Substitutions in a minibinder directed at ExsA

The target was the exoenzyme S synthesis regulatory protein ExsA from Bacteroidota.

Target sequence, possibly a single domain: MLTANATEEQRLMGYETGASDYITKPFNFEILLSRIKHLIAQQAAFRSALQHKIEVKPQDIAITPLDEKLIQKAIAFTEQNIANPDFSVEELSRELGMSRVYLYKRLVALTGKAPLEFIRTVRLKRAAQLLSESQLTVAEVAYEVGFNNPKYFTKYFKQEFKELPSAYANNKRVKV

Starting sequence of the 74-residue minibinder: MSPGEEAEREEDIEILFIQAEEIQREMEEGAASPGATEEYYKLQIEAAEKAGDEEALREYRRQLEEFRERLRAQ

The two are predicted to dock like this:
Amino acid sequence: MLTANATEEQRLMGYETGASDYITKPFNFEILLSRIKHLIAQQAAFRSALQHKIEVKPQDIAITPLDEKLIQKAIAFTEQNIANPDFSVEELSRELGMSRVYLYKRLVALTGKAPLEFIRTVRLKRAAQLLSESQLTVAEVAYEVGFNNPKYFTKYFKQEFKELPSAYANNKRVKV
Amino acid sequence: MSPGEEAEREEDIEILFIQAEEIQREMEEGAASPGATEEYYKLQIEAAEKAGDEEALREYRRQLEEFRERLRAQ
Repeated sequence: MLTANATEEQRLMGYETGASDYITKPFNFEILLSRIKHLIAQQAAFRSALQHKIEVKPQDIAITPLDEKLIQKAIAFTEQNIANPDFSVEELSRELGMSRVYLYKRLVALTGKAPLEFIRTVRLKRAAQLLSESQLTVAEVAYEVGFNNPKYFTKYFKQEFKELPSAYANNKRVKV
Repeated sequence: MSPGEEAEREEDIEILFIQAEEIQREMEEGAASPGATEEYYKLQIEAAEKAGDEEALREYRRQLEEFRERLRAQ
């Protein structure tokens, strides 16, 4: 439990502690991984349904354990840079060792999301966690997850979770 | 260049445009950071290079530089 918090604090301090090989996995990683596995299964079913329409080239649609590791790395890099509003698809692709075009093809195939939407989804899911587990304001949460304007955070959050961030926080912080 | 390589090049160009359009929507909504806006121009430049579109290449390079100048003036 403290490991996740210590990782975030070490990143905020902005210096190397000499423990470069320690694990810095995001604490919502299991939820995202479960959704990725579900999307992979849905994609396989979708491909089967489309076989009768003769539209698919099979060369870039293999979903393997290596693809799961790719998604894990993509999530990890995004979480590592989550507070930086200038963290970009270019930076994500560079960190993953692939071109912007190849990253697009892999993320759409694996998750149904283009890279920009993928980054935004990770930010919004982290925001939901912060709203439920902290006393940060909606504006503070927006900045913490890399939005440069809380107004647009609110719009995208509602689009993703079907309720306003303030309502989400109130519902999850409910004293019963 | 083989027909398969040309088709892949054309697909790559389309993907670059799709990514640029996603950022453009964020720019229109005021949601794009300066870094995202710069990436928009870089995507358009890369697509123009792959397409051999020298007019588009010159124009987007000009727009990128103009954007960087405005950013520095702040």

Every structure was predicted and every binding outcome was inferred from those predictions, with nothing measured.

The first round combined Ile18→Glu and Ile23→Leu in helix 1 of the binder. Ile18 had rested against target Tyr104, while Ile23 only grazed target Leu116. Much weaker binding was computed for the pair, and the starting design remained the incumbent. The variant could not be placed reliably on the target. Exchanging a hydrophobic contact with an aromatic ring for a carboxylate was a plausible cause, although the two substitutions were not separated.

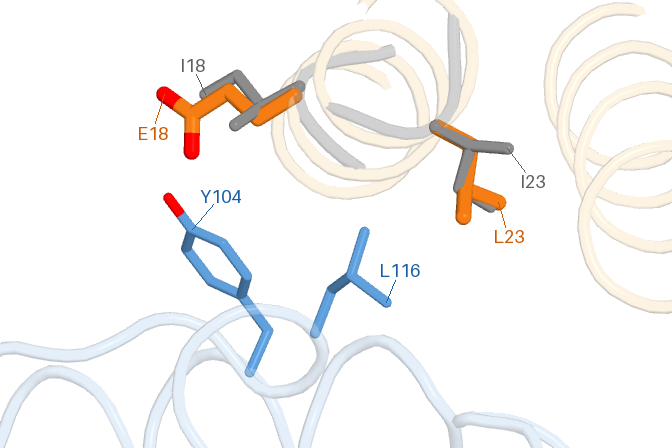
Ile18→Glu and Ile23→Leu laid onto the earlier design's pose, with old side chains in gray, new ones in orange, and target Tyr104 and Leu116 in blue. These views use one predicted model apiece and draw its polar contacts as dashes; the discussion ignores those that don't recur across predictions.

Round 2 made Glu39→Asp in helix 2, where the glutamate had touched target Val89 and hydrogen-bonded to the backbone of Val89 and Glu90. Judged against the incumbent, the substitution conferred improved predicted binding and was carried forward. The pose shifted: Asp39 lay against target Ser88 and formed a salt bridge with target Arg100, and binder Ser33 gained packing against target Asp86. The new charge pair probably helped to outweigh the lost hydrogen bonds and the nearby like charge of target Glu90.

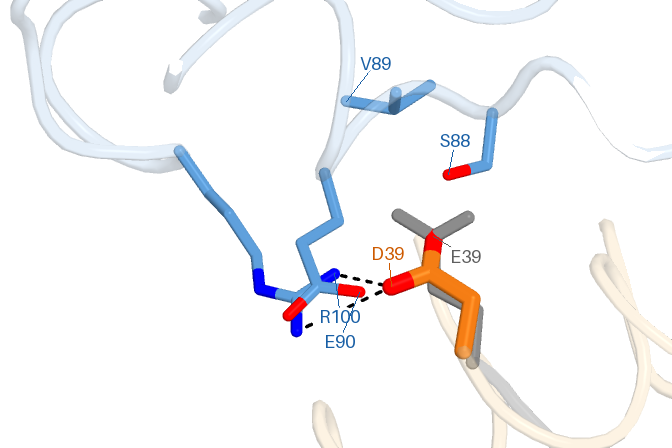
Glu39→Asp with target Ser88, Val89, Glu90 and Arg100.

Round 3 paired Glu26→Tyr in helix 1 with Ser33→Tyr in the following loop. Glu26 had formed a salt bridge with target Arg120 and met target Tyr152 through packing and a hydrogen bond. Ser33 had lain against target Pro85 and Asp86, hydrogen-bonding to both. These substitutions within the binding region strongly disfavored binding in the model and were dropped. No dependable pose emerged. Either the lost polar contacts or the bulk of the new rings could have been responsible.

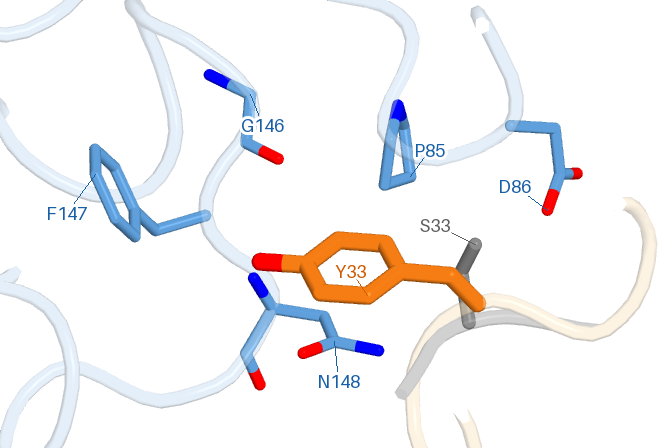
Ser33→Tyr laid onto the earlier design's pose, with target Pro85, Asp86, Gly146, Phe147 and Asn148.

Round 4 introduced Gln19→Met in helix 1, at a residue that had contacted target Tyr104. The substitution was expected to strengthen the complex, and the variant became the incumbent. Met19 kept the Tyr104 contact and also reached target Val89 and Arg100. A flexible, nonpolar side chain probably suited this patch, including the aliphatic stem of the arginine, better than an amide that is costly to withdraw from water.

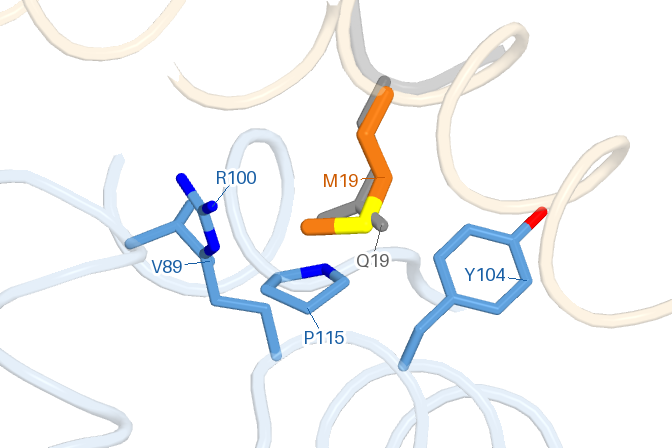
Gln19→Met with target Val89, Arg100, Tyr104 and Pro115.

Round 5 tested Pro34→Lys at the start of helix 2, where the proline had made only marginal contact with target Asp86. Computed binding was far weaker, and the proline was retained. Although lysine might in principle pair with the aspartate, the variant had no well-defined placement. The rigid proline may have mattered mainly for shaping the turn from loop into helix.

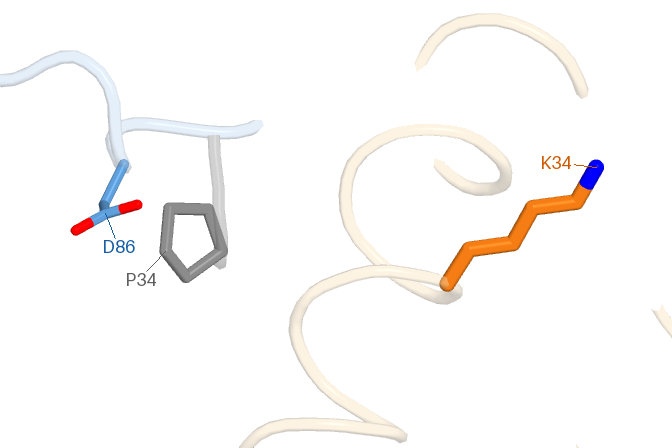
Pro34→Lys laid onto the earlier design's pose, with target Asp86.

Round 6 combined Phe17→Arg in helix 1 with Gly35→Ala in helix 2. Phe17 had no persistent target contact, and the Gly35 backbone had hydrogen-bonded to target Asp86. Relative to the incumbent, the pair improved predicted binding, and both substitutions were kept. Ala35 preserved the hydrogen bond and added packing against Asp86, while Arg17 found no regular partner and binder Met19 lost its contact with target Val89. The added methyl group may have improved the fit and steadied the helix, but arginine may also have suited an exposed site, so neither could be credited alone.

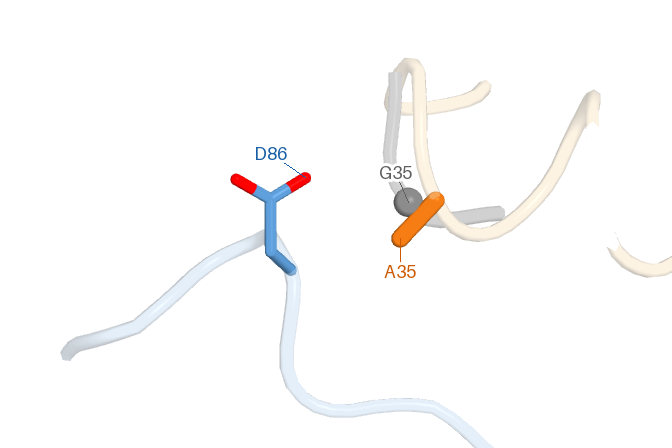
Gly35→Ala with target Asp86.

Round 7 made Met19→Glu, replacing the side chain that lay against target Arg100 and Tyr104. This substitution within the binding region was predicted to disfavor binding strongly, and Met19 stayed. Glu19 touched both residues and formed a salt bridge with Arg100, and binder Glu22 gained contacts with target Leu116 and Arg120. However, binder Glu46 lost its own bridge to Arg100, and binder Glu26 and Glu29 lost packing against target Leu116 and Tyr152, respectively. The new carboxylate apparently competed for an arginine that already had partners, while bringing charge into a site better served by nonpolar packing.

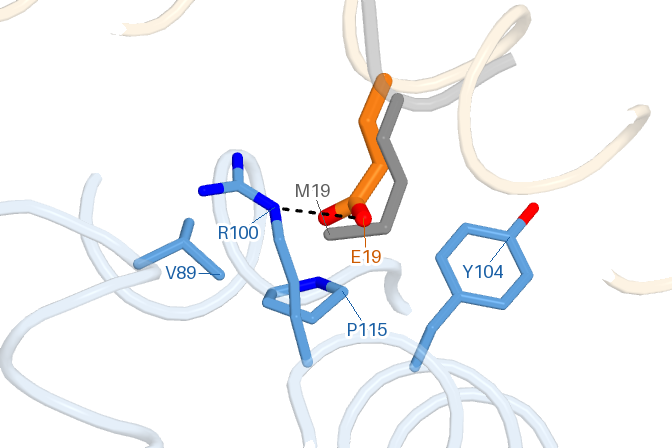
Met19→Glu with target Val89, Arg100, Tyr104 and Pro115.

Round 8 tested Thr37→Ile at a helix 2 position with no sustained target contact. The substitution was expected to leave the complex essentially unchanged and was not adopted. Isoleucine did not engage the target either, so its added hydrophobic surface presumably went unused at the interface.

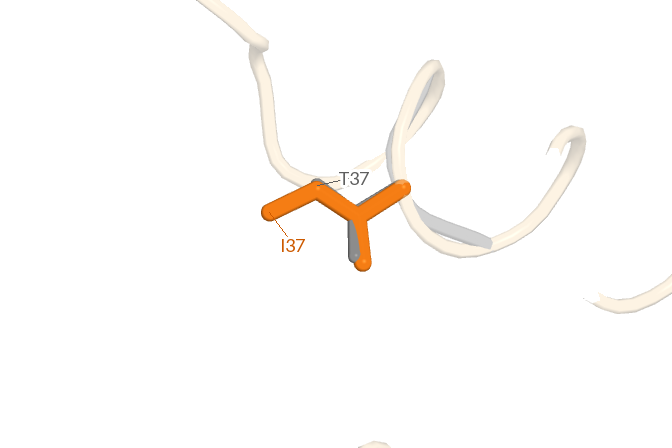
Thr37→Ile, with the old binder laid onto the new pose and no target residue near enough to draw.

Round 9 reversed a charge in helix 3 with Glu69→Arg, where the glutamate had no regular partner on the target. Computed binding was about the same, and the incumbent stood. Arg69 also stayed out of the interface, which probably explained the indifference to charge.

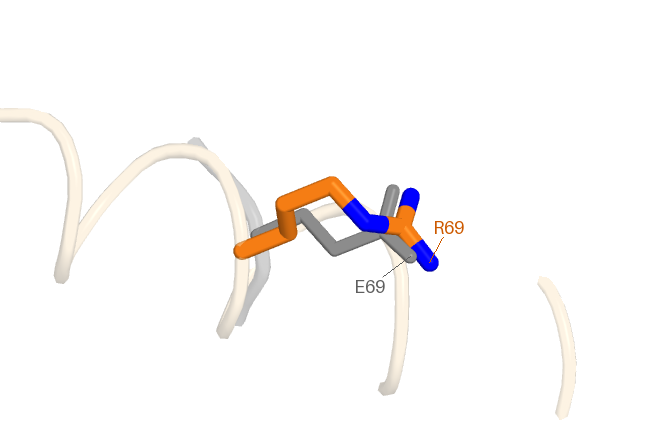
Glu69→Arg, with no target residue close enough to show.

Round 10 combined Ile18→Leu in helix 1 with Ala35→Trp in helix 2. Ile18 had packed against target Tyr104, and Ala35 had both touched and hydrogen-bonded to target Asp86. Judged against the incumbent, the pair conferred greatly diminished predicted binding and was discarded. Leu18 only brushed Tyr104, and Trp35 touched Asp86 without the backbone hydrogen bond. Binder Ser33 lost its bond to the backbone of target Pro85, although binder Glu22 gained contact with target Leu116. The large indole may have displaced the loop, and leucine's different branching may have fitted the tyrosine poorly, but their shares were unresolved.

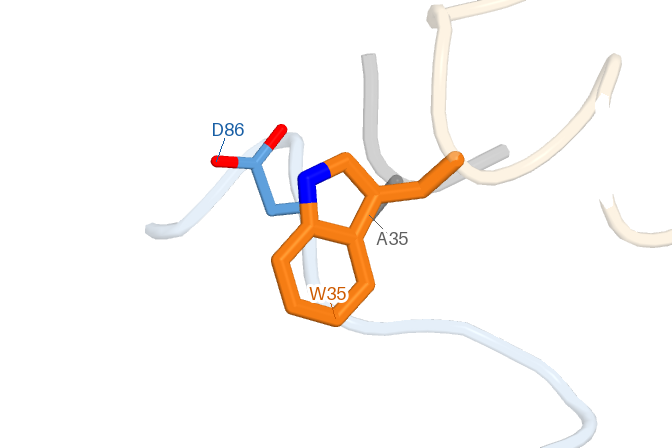
Ala35→Trp with target Asp86.

Round 11 paired Ala32→Leu in the loop with Pro34→Thr in helix 2. The original residues had made glancing contact with target Asn148 and Asp86, respectively. At this edge of the binding region, the substitutions disfavored modelled binding and were not kept. Leu32 gained a backbone hydrogen bond to Asn148 and Thr34 still scarcely met Asp86, so the contacts did not explain the decline. Loss of the proline's rigidity would be consistent with round 5, though the leucine could have contributed.

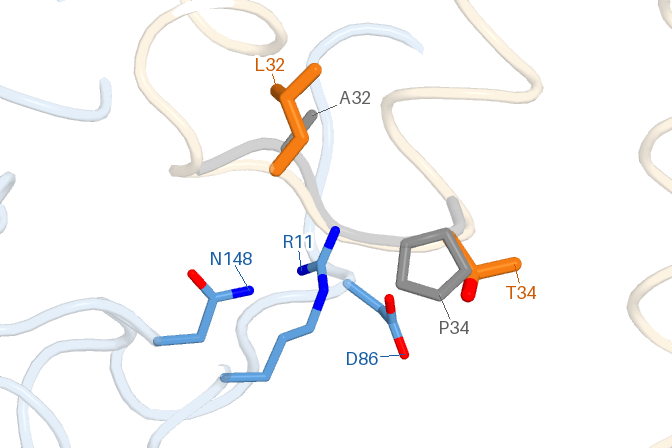
Ala32→Leu and Pro34→Thr with target Arg11, Asp86 and Asn148, the old binder laid onto the new pose.

Round 12 introduced Glu29→Gln in helix 1 and Ala31→Gln in the loop. Both original residues had rested on target Tyr152, and Glu29 had also formed a salt bridge with target Lys155. The pair was expected to leave the complex about as stable as before, and the incumbent was retained. Both glutamines still touched Tyr152. Gln29 made a backbone hydrogen bond to target Asn149, and Gln31 packed against target Phe147 and Asn148, hydrogen-bonding to the latter. These gains seemed to be offset by loss of the Lys155 bridge, the bridge from binder Glu26 to target Arg120, and the hydrogen bond from binder Ala35 to target Asp86.

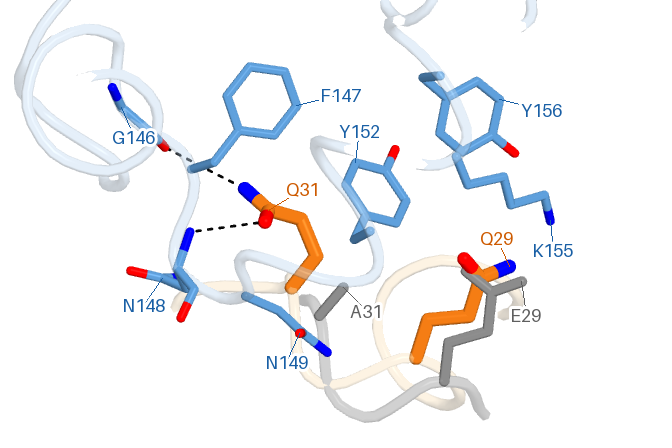
Glu29→Gln and Ala31→Gln with target residues including Phe147, Asn148, Asn149, Tyr152 and Lys155.

Round 13 made Glu10→Arg at a helix 1 position that had no lasting contact with the target. Essentially unaltered binding was computed, and Glu10 was kept. The arginine likewise found no partner, presumably lying too far from the target for its charge to matter.

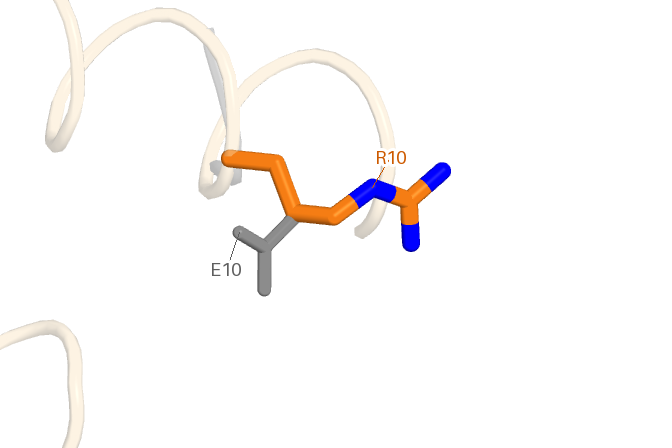
Glu10→Arg, with no target residue within drawing range.

Round 14 tested Gln44→Arg in helix 2, where the glutamine had not consistently touched the target. Compared with the incumbent, it conferred no appreciable change in predicted binding and was set aside. Arg44 made no stable contact, although neighboring binder Leu43 belonged to the interface, probably because consecutive helical residues point in different directions.

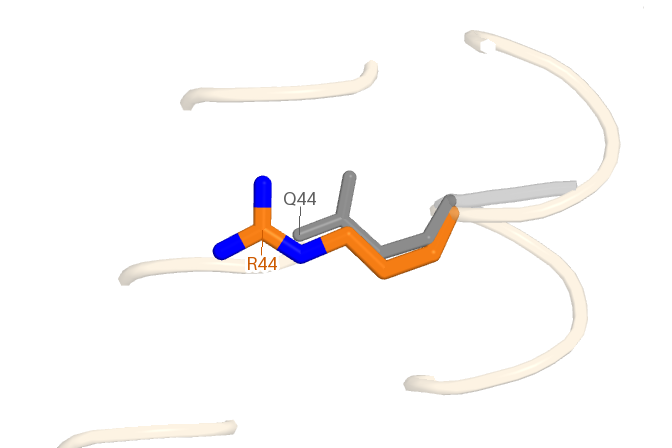
Gln44→Arg, with no target residue near enough to appear.

Round 15 placed Gly4→Ala early in helix 1, at a residue without a steady target partner. The substitution, outside the binding region, had a neutral influence on modelled binding and was not carried forward. Ala4 also stayed clear of the interface, and any benefit from alanine's greater helix propensity was not evident.

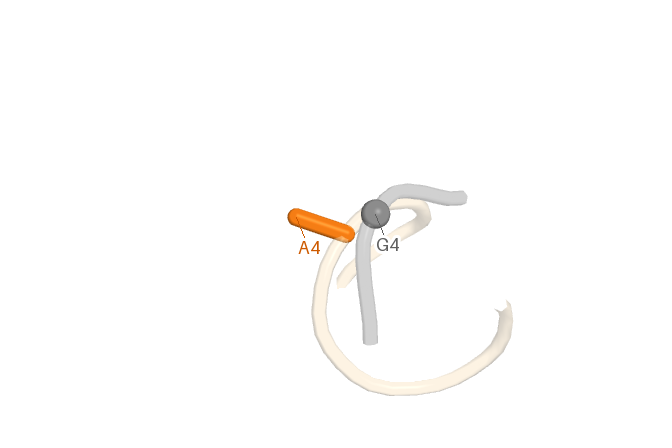
Gly4→Ala, with no target residue close enough to draw.

The best design overall was the incumbent from round 6, carrying Phe17→Arg, Gln19→Met, Gly35→Ala and Glu39→Asp. Its predicted binding was far better than that of the starting design, and its interface was modelled with confidence.

Final sequence: MSPGEEAEREEDIEILRIMAEEIQREMEEGAASPAATEDYYKLQIEAAEKAGDEEALREYRRQLEEFRERLRAQ

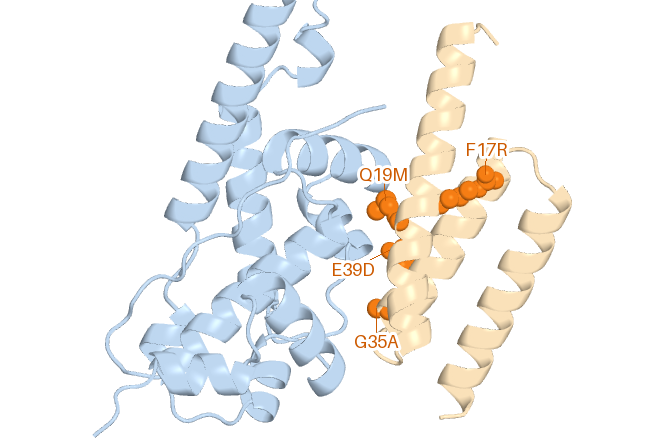
The whole final complex, with the target in pale blue, the binder in pale orange, and side chains that differ from the start as orange spheres.

Overall, the predictions favored a nonpolar stripe on helix 1 supported by complementary charges. Binder Ile15, Leu16, Ile18 and Met19 covered the target surface formed by Arg100, Val101, Tyr104 and Lys105, with methionine preferred at position 19 over glutamine and glutamate. Binder Asp12, Glu26 and Glu29 paired with target Lys105, Arg120 and Lys155, respectively, and binder Lys42 with target Glu90. Target Arg100 was met by binder Asp39, Leu43 and Glu46, and the shorter acid was preferred at position 39. Several of these residues were never varied, so their roles rested on modelled contacts alone.

Around the binder's loop, the predictions favored compact residues: Ser33 against target Pro85 and Asp86, proline at position 34 and alanine at position 35. They argued against an acid at position 19 and against replacing Pro34. Less certainly, because the evidence came from paired substitutions, they also argued against altering Ile18 or placing large aromatic side chains at positions 26, 33 or 35. Single substitutions away from the interface offered no predicted gain.